A binder for this site has to pair with exposed backbone and cover hydrophobic side chains while accommodating acidic residues nearby. The target was a DUF3846 domain-containing protein from Eubacteriales, possibly a single domain of it, and the binder was a nanobody. All complexes here were modeled, so every binding outcome is a prediction rather than a measurement.

Target sequence: MRVLIIEPRKCPHVAEIDGSLKSMQEIVGGHIEAICPFADKVAIVCDEESKLKSDTEWNRLIPECNDVIKGTFFICGVDGAEFTDLSPELAEKYRNYFRYPPIRIDENGSIHVID

Starting nanobody: QVQLVESGGGPVEAGGSLRLSCAASGRTDSIRAMAWFRQAPGKEREFLSVLMWHNGWTSIADSVKGRFTMSRDPAKITVYLQMNGLKPEDTAVYYCAAGLRGRGYYGFGAESFYDWGQGTQVTVSS

Here is the predicted structure of the unmutated complex.
Amino acid sequence: MRVLIIEPRKCPHVAEIDGSLKSMQEIVGGHIEAICPFADKVAIVCDEESKLKSDTEWNRLIPECNDVIKGTFFICGVDGAEFTDLSPELAEKYRNYFRYPPIRIDENGSIHVID
Amino acid sequence: QVQLVESGGGPVEAGGSLRLSCAASGRTDSIRAMAWFRQAPGKEREFLSVLMWHNGWTSIADSVKGRFTMSRDPAKITVYLQMNGLKPEDTAVYYCAAGLRGRGYYGFGAESFYDWGQGTQVTVSS
């Protein structure tokens, strides 16, 4: 399954994963949750419990749903009930969308976009 | 921890329409997604549609695309399934399901939903 992986402080990259629950959990570092903040038929797959973990780094803002994601997440396609390949066109779109600003949290707990 | 009550089922003539409702109660603040499934006698449960609660985003099964539409009323914490152009093959028990935040899942299949309604019967006559 072709996905776009977004790690803290890194540019997004395309990867092939086997699509198993175990594989997805290993990528996000916990129990998976899907959110669908965009009009495209895509899902963001992330660790639902990441905000409870003190050692997990803040990653990206998702303004479309007023959320901030901690830790690694990935984007895949959705067809009916299933996660599917992310199309090359959508992979490029979201590579550009998430390309630059990692967020940072300053010493006062304020969230900043680094772009 | 969420109770779901379906309504709106019943007999209908082929080519007709029905609107199913599913009202949620209980710990509804934890609802992340709601879905419609159906099960015909002797068949496995079939996914029809899912709605993400925060923004109303939907995905729908190819088998019913163009005929069925899922929607919500956030004030009533209720989802709907509008079913048009009904066929005898649509005869089934229709189930509403809720997916809660903090539960592990990796898609929108039945295994990702932990709270289910009792179902409502839809019978399409020819």

Numbering runs sequentially along each chain, without an antibody scheme. Residues belong to the binder unless marked as the target's.

## Round 1: positions 32, 106, 108

R32→W replaced a CDR1 salt bridge to target E33. In CDR3, Y106→W and F108→W enlarged rings resting on target L21, M24 and I32, and on target V78 and A81, respectively. The variant scored far below the starting design. It had no reliable pose, perhaps through lost charge pairing or crowding.

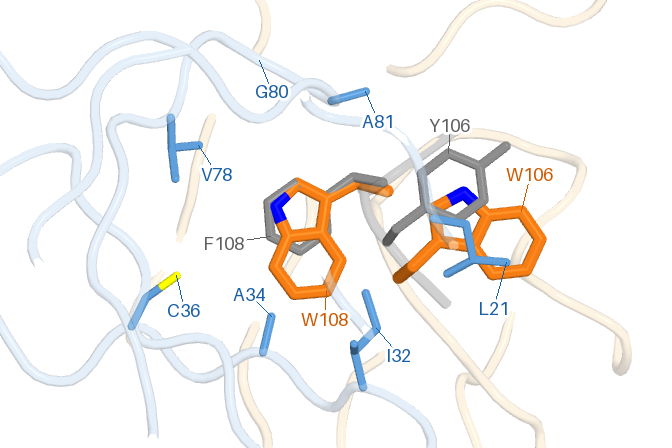
F108→W and Y106→W near target L21, I32 and V78, with old side chains gray, new ones orange and target residues blue. Dashes in these pictures mark polar contacts in a single prediction; some don't hold up in repeat predictions, and the text doesn't count them.

## Round 2: positions 57, 58

In CDR2, W57→Y changed a ring that lay against target C36, K41 and V78 and hydrogen-bonded to the target D40 backbone. T58→S altered a residue whose backbone bonded to target K41. The calculation strongly disfavored the pair. Placement became uncertain, possibly because tyrosine cannot reproduce the indole's shape and bonding geometry.

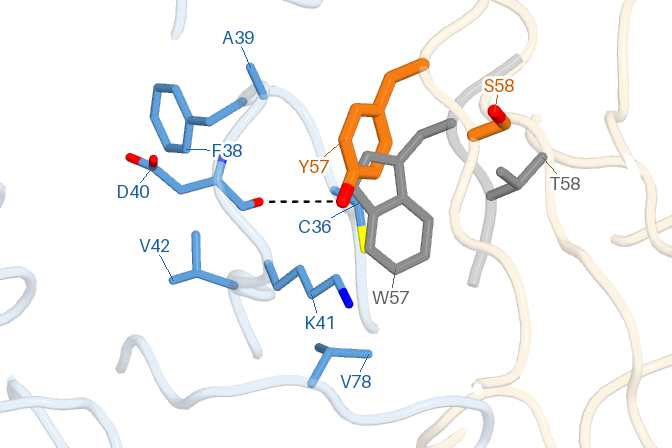
W57→Y and T58→S beside target C36, D40, K41 and V78.

## Round 3: positions 103, 106

R103→G removed a side chain with no persistent contact, and Y106→K replaced the ring on target L21, M24 and I32. This design scored above the start and became the running best, carrying both replacements forward. The G103 backbone bonded to target H31 and E48, while K106 lay along target M24 and F83 and bonded to the target G19 backbone. Glycine's flexibility and lysine's long, amine-tipped chain may both have helped.

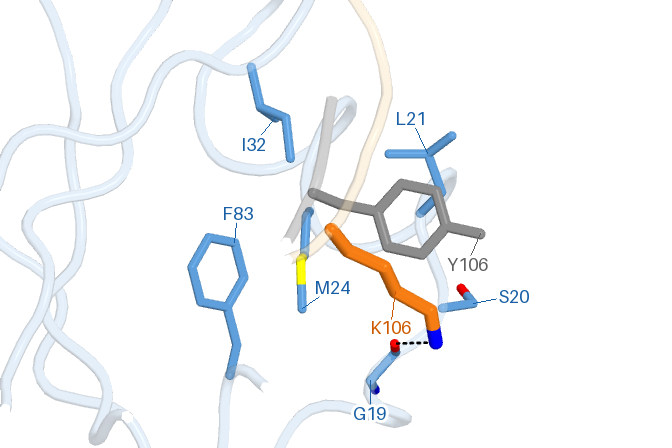
Y106→K among target G19, L21, M24 and F83.

## Round 4: positions 59, 106, 107

S59→V removed a hydroxyl bonded to the target G80 backbone, K106→L removed the amine reaching target G19, and G107→I added bulk where glycine grazed target A81 and F83. The result fell far below the running best. No dependable complex emerged, plausibly because hydrocarbon side chains cannot supply those hydrogen bonds.

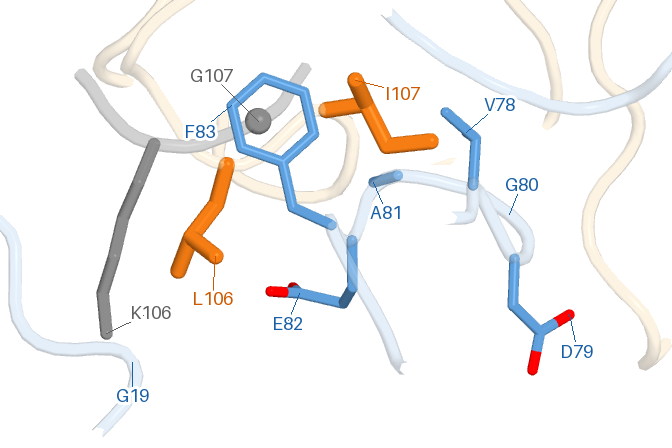
K106→L and G107→I, overlaid on the earlier pose, near target G19, A81 and F83.

## Round 5: positions 59, 107, 108

S59→L and G107→D changed the residues beside target G80 and A81. F108→N replaced a ring covering target V78, A81 and F83, at a position also paired with the target A81 backbone. The calculation heavily disfavored this set and left its pose unresolved. Polar groups may have suited that hydrophobic patch poorly.

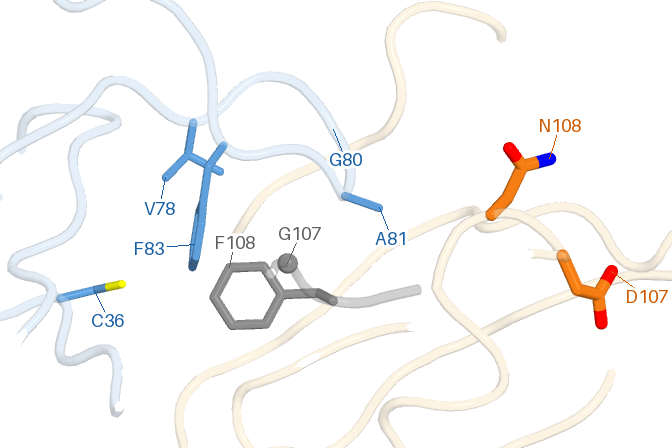
F108→N and G107→D, overlaid on the earlier pose, near target V78, A81 and F83.

## Round 6: positions 32, 103, 109

R32→S shortened a side chain bonded to the target A34 backbone, G103→L replaced the glycine bonded to target H31 and E48, and G109→A added a methyl near target A81. The design scored below the running best. S32 lost contact, L103 merely leaned on target H31, and K106 lost its partners. A new contact between W57 and target A39 apparently could not compensate.

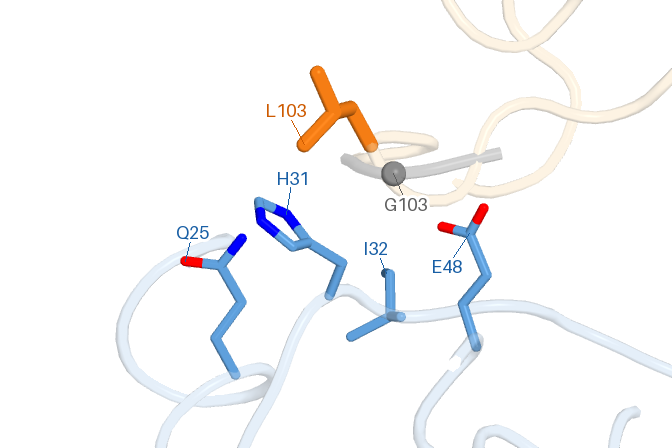
G103→L beside target H31 and E48.

## Round 7: positions 58, 104

T58→E changed the residue bonded to target K41, and G104→F put a ring where glycine skimmed target L21, Q25 and I32. The calculation disfavored them. E58 kept the backbone bond, but F104 only brushed target A34 and F83. Y105 settled on target L21 and I32 while G103 and K106 lost hydrogen bonds, suggesting a rearranged loop.

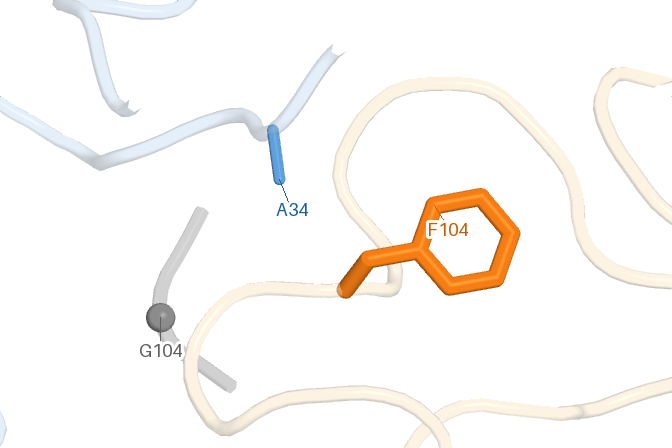
G104→F near target A34, with the old binder overlaid on the new pose.

## Round 8: positions 104, 108

G104→K added positive charge near target L21, Q25 and I32, while F108→Q replaced the ring over target V78, A81 and F83. Together they scored far below the running best. The model gave no trustworthy placement, and lost hydrophobic cover is one possible cause.

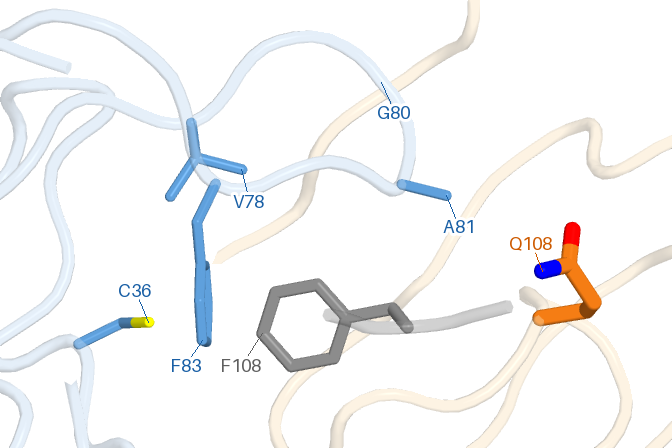
F108→Q, overlaid on the earlier pose, near target V78, A81 and F83.

## Round 9: positions 104, 106, 113

G104→N placed an amide near target Q25, K106→E reversed the charge that reached target G19, and F113→Y altered a residue with no lasting contact. This combination was disfavored by the calculation. N104 only grazed target I32 and E33, E106 rested on target L21, and Y113 stayed unengaged. The bonds to target G19 and E48 disappeared, which probably contributed.

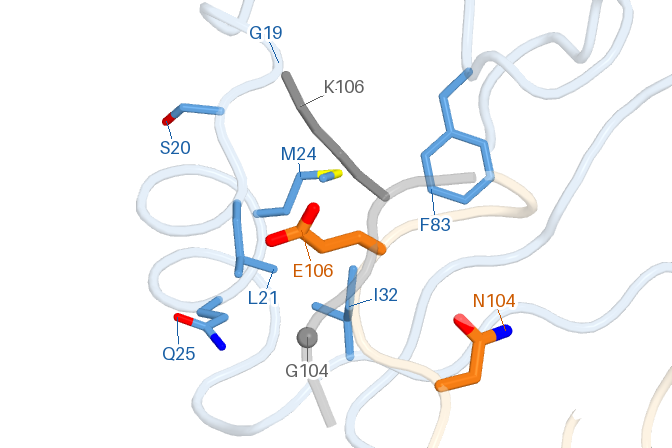
K106→E and G104→N near target G19, L21, Q25 and I32.

## Round 10: positions 102, 103, 107

G102→Y, G103→V and G107→S replaced glycines that respectively brushed target I32 and E48, bonded to target H31 and E48, and skimmed target A81 and F83. The variant scored well below the running best, by a large margin. Y102 and S107 made only glancing contact, V103 made none that lasted, and R32 and K106 lost hydrogen bonds. The loop may have needed glycine's conformational freedom.

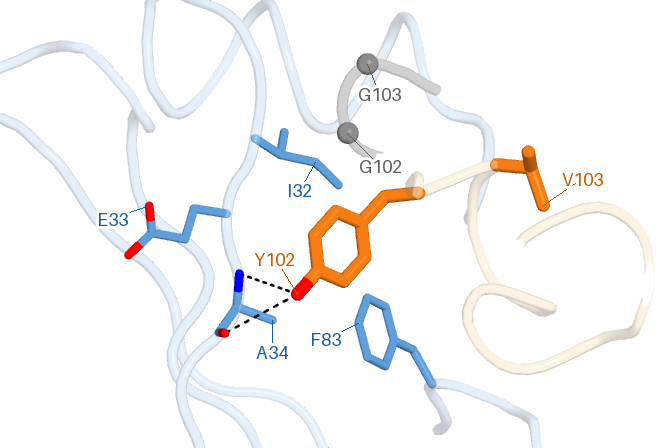
G103→V and G102→Y near target I32, E33 and A34, with the old binder overlaid on the new pose.

## Round 11: positions 58, 59, 104

T58→I and S59→G changed the residues bonded to target K41 and G80, and G104→R put a long cation near target Q25. The calculation strongly disfavored the trio. No clear pose remained; glycine could not have replaced serine's side-chain bond, which may have mattered.

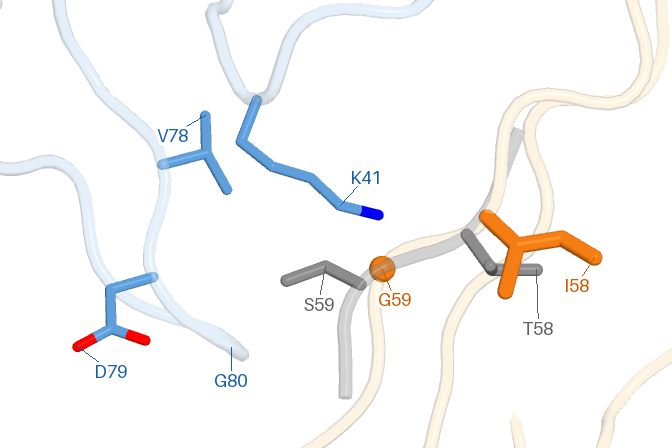
S59→G and T58→I beside target K41, D79 and G80.

## Round 12: positions 59, 108

S59→F exchanged the hydroxyl at target G80 for a ring, and F108→I put a branched chain over target V78, A81 and F83. The design landed far below the running best. Its placement was unreliable, suggesting that hydrophobicity without the matching shape or hydrogen bond was insufficient.

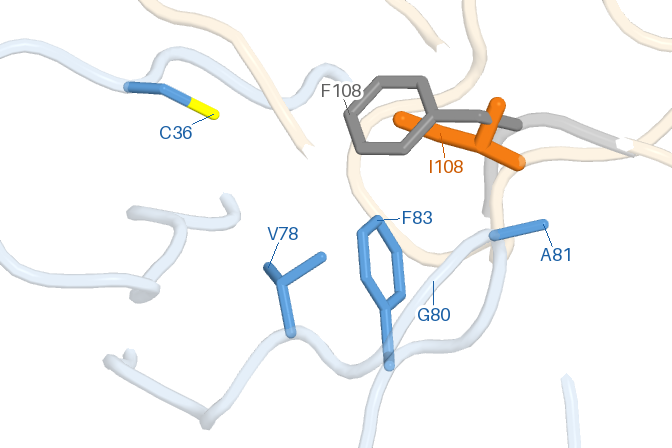
F108→I, overlaid on the earlier pose, near target V78, A81 and F83.

## Round 13: positions 56, 57, 106

G56→S changed a residue without steady contact. W57→F removed the indole that covered target C36, K41 and V78 and bonded to the target F38 and D40 backbone, and K106→Y restored the original ring in place of the lysine reaching target G19. These were heavily disfavored by the calculation. S56 stayed unengaged, Y106 bonded to the target F83 backbone, and F57 retained only target C36 and K41. Losing the indole NH probably contributed.

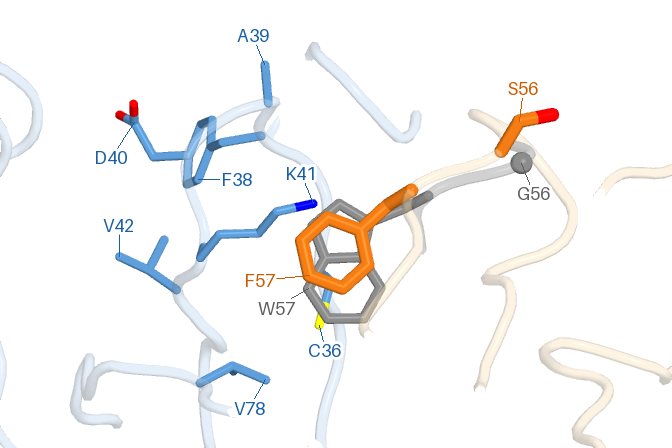
W57→F and G56→S near target C36, F38, D40 and K41.

## Round 14: positions 59, 109

S59→T added a methyl beside the hydroxyl bonded to target G80, and G109→S enlarged a residue grazing target A81. The pair scored far below the running best. No credible pose was found even with the hydroxyl retained, hinting at tight space at either position.

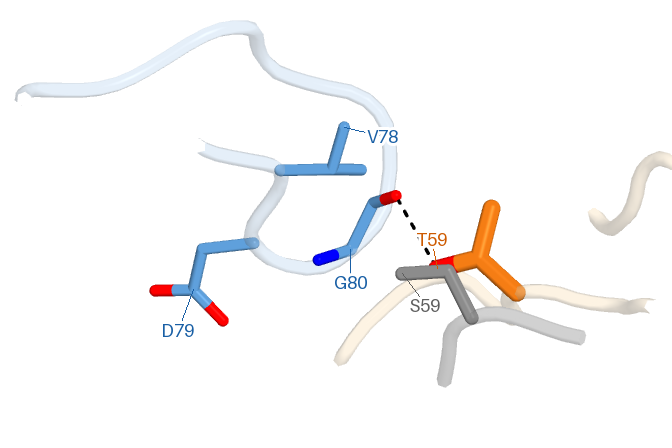
S59→T beside target V78, D79 and G80.

## Round 15: positions 106, 108

K106→F replaced the lysine touching target G19, M24 and F83, while F108→W enlarged the ring over target V78 and A81. The calculation disfavored this version by a wide margin. The complex was poorly defined, perhaps because the larger rings did not fit.

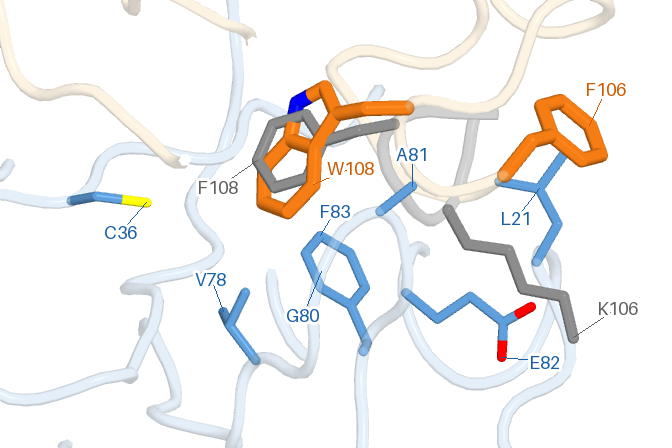
F108→W and K106→F near target L21, V78, A81 and F83.

## Round 16: positions 59, 102

S59→V removed the hydroxyl bonded to target G80, and G102→S added one near target I32 and E48. This variant scored far below the running best. It could not be placed with confidence, consistent with a need for serine at 59, although G102→S may share the blame.

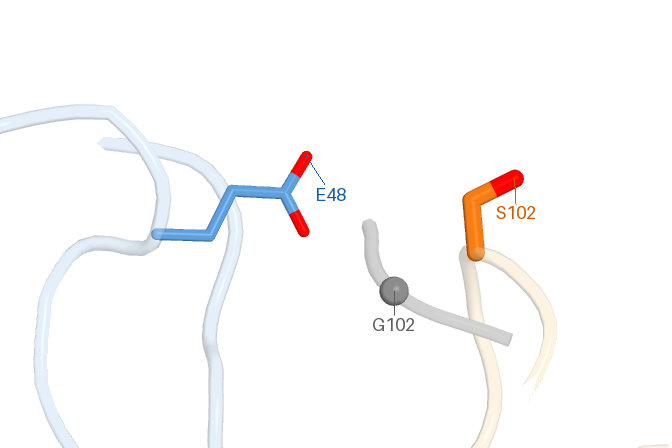
G102→S, overlaid on the earlier pose, near target E48.

## Round 17: positions 54, 104, 114

H54→D and Y114→K changed residues with no persistent contact, while G104→D put a carboxylate where glycine skimmed target L21, Q25 and I32. The calculation favored this design, and all three replacements entered the running best.

D104 nestled against target L21 and H31 and hydrogen-bonded to target Q25, H31 and the I32 backbone. The G102 and Y105 backbones bonded to target E33 and I32, respectively, and R32 formed a salt bridge with target E48. These gains apparently outweighed the lost bonds from R32 to target A34, G103 to target E48 and K106 to target G19. D54 and K114 remained unengaged, so the short, hydrogen-bond-accepting aspartate at 104 was the likeliest cause, though it was never tested alone.

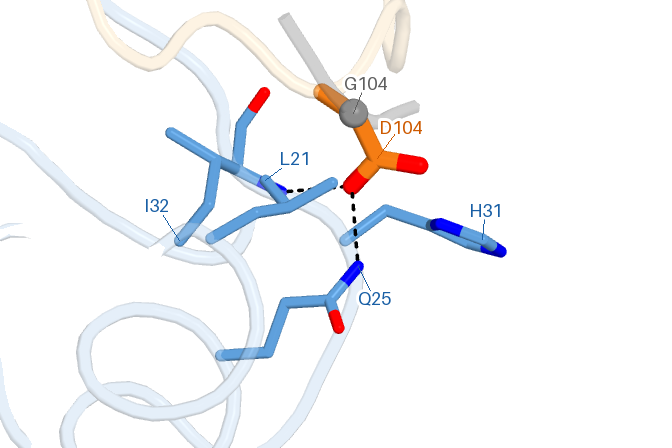
G104→D among target L21, Q25, H31 and I32.

## Round 18: positions 104, 107, 108

D104→H replaced the carboxylate bonded to target Q25, H31 and I32. G107→V added bulk near target A81 and F83, and F108→W enlarged the ring on target A34, V78, A81 and F83. The result scored far below the running best. No reliable pose survived, plausibly through crowding and disrupted hydrogen bonds.

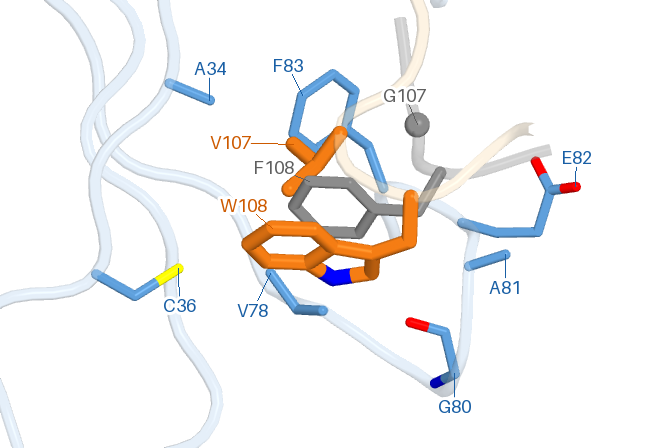
F108→W and G107→V near target A34, V78, A81 and F83.

## What the predictions favored

The best design came from round 17 and carried H54→D, R103→G, G104→D, Y106→K and Y114→K. It scored far above the start, with a confidently predicted interface.

Final nanobody: QVQLVESGGGPVEAGGSLRLSCAASGRTDSIRAMAWFRQAPGKEREFLSVLMWDNGWTSIADSVKGRFTMSRDPAKITVYLQMNGLKPEDTAVYYCAAGLRGGDYKGFGAESFKDWGQGTQVTVSS

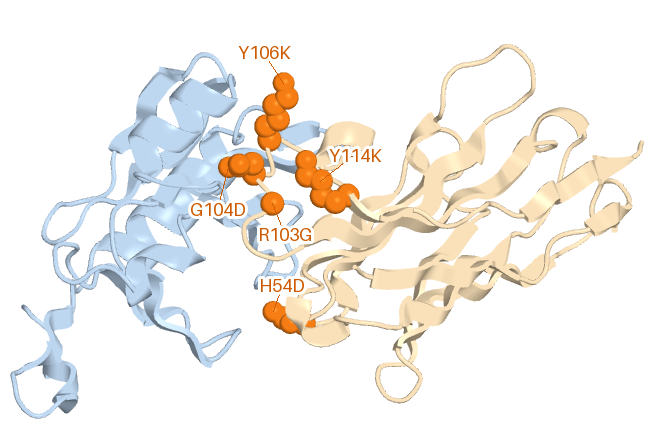
The final complex, with the target pale blue, the binder pale orange and side chains that differ from the start as orange spheres.

Because replacements always came in groups, preferences at single positions are inferences. In CDR2, the predictions favored W57, whose indole covered target C36, K41 and V78 while bonding to backbone, and a small hydroxyl at S59 facing target G80. M52, N55 and the T58 backbone supported that edge, and framework F47 covered target G80 and A81.

Elsewhere they favored a long cation at R32 for target E33 and E48, a short carboxylate at D104 for target Q25, H31 and I32, and the flexible K106 chain along target L21 and M24. The phenyl ring of F108 suited the hydrophobic patch around target A34, V78, A81 and F83, while G102 and Y105 supplied backbone pairing.

The predictions argued against replacing W57, S59 or F108, even conservatively, against large side chains at 104, and against filling in the glycines at 102, 103, 107 and 109.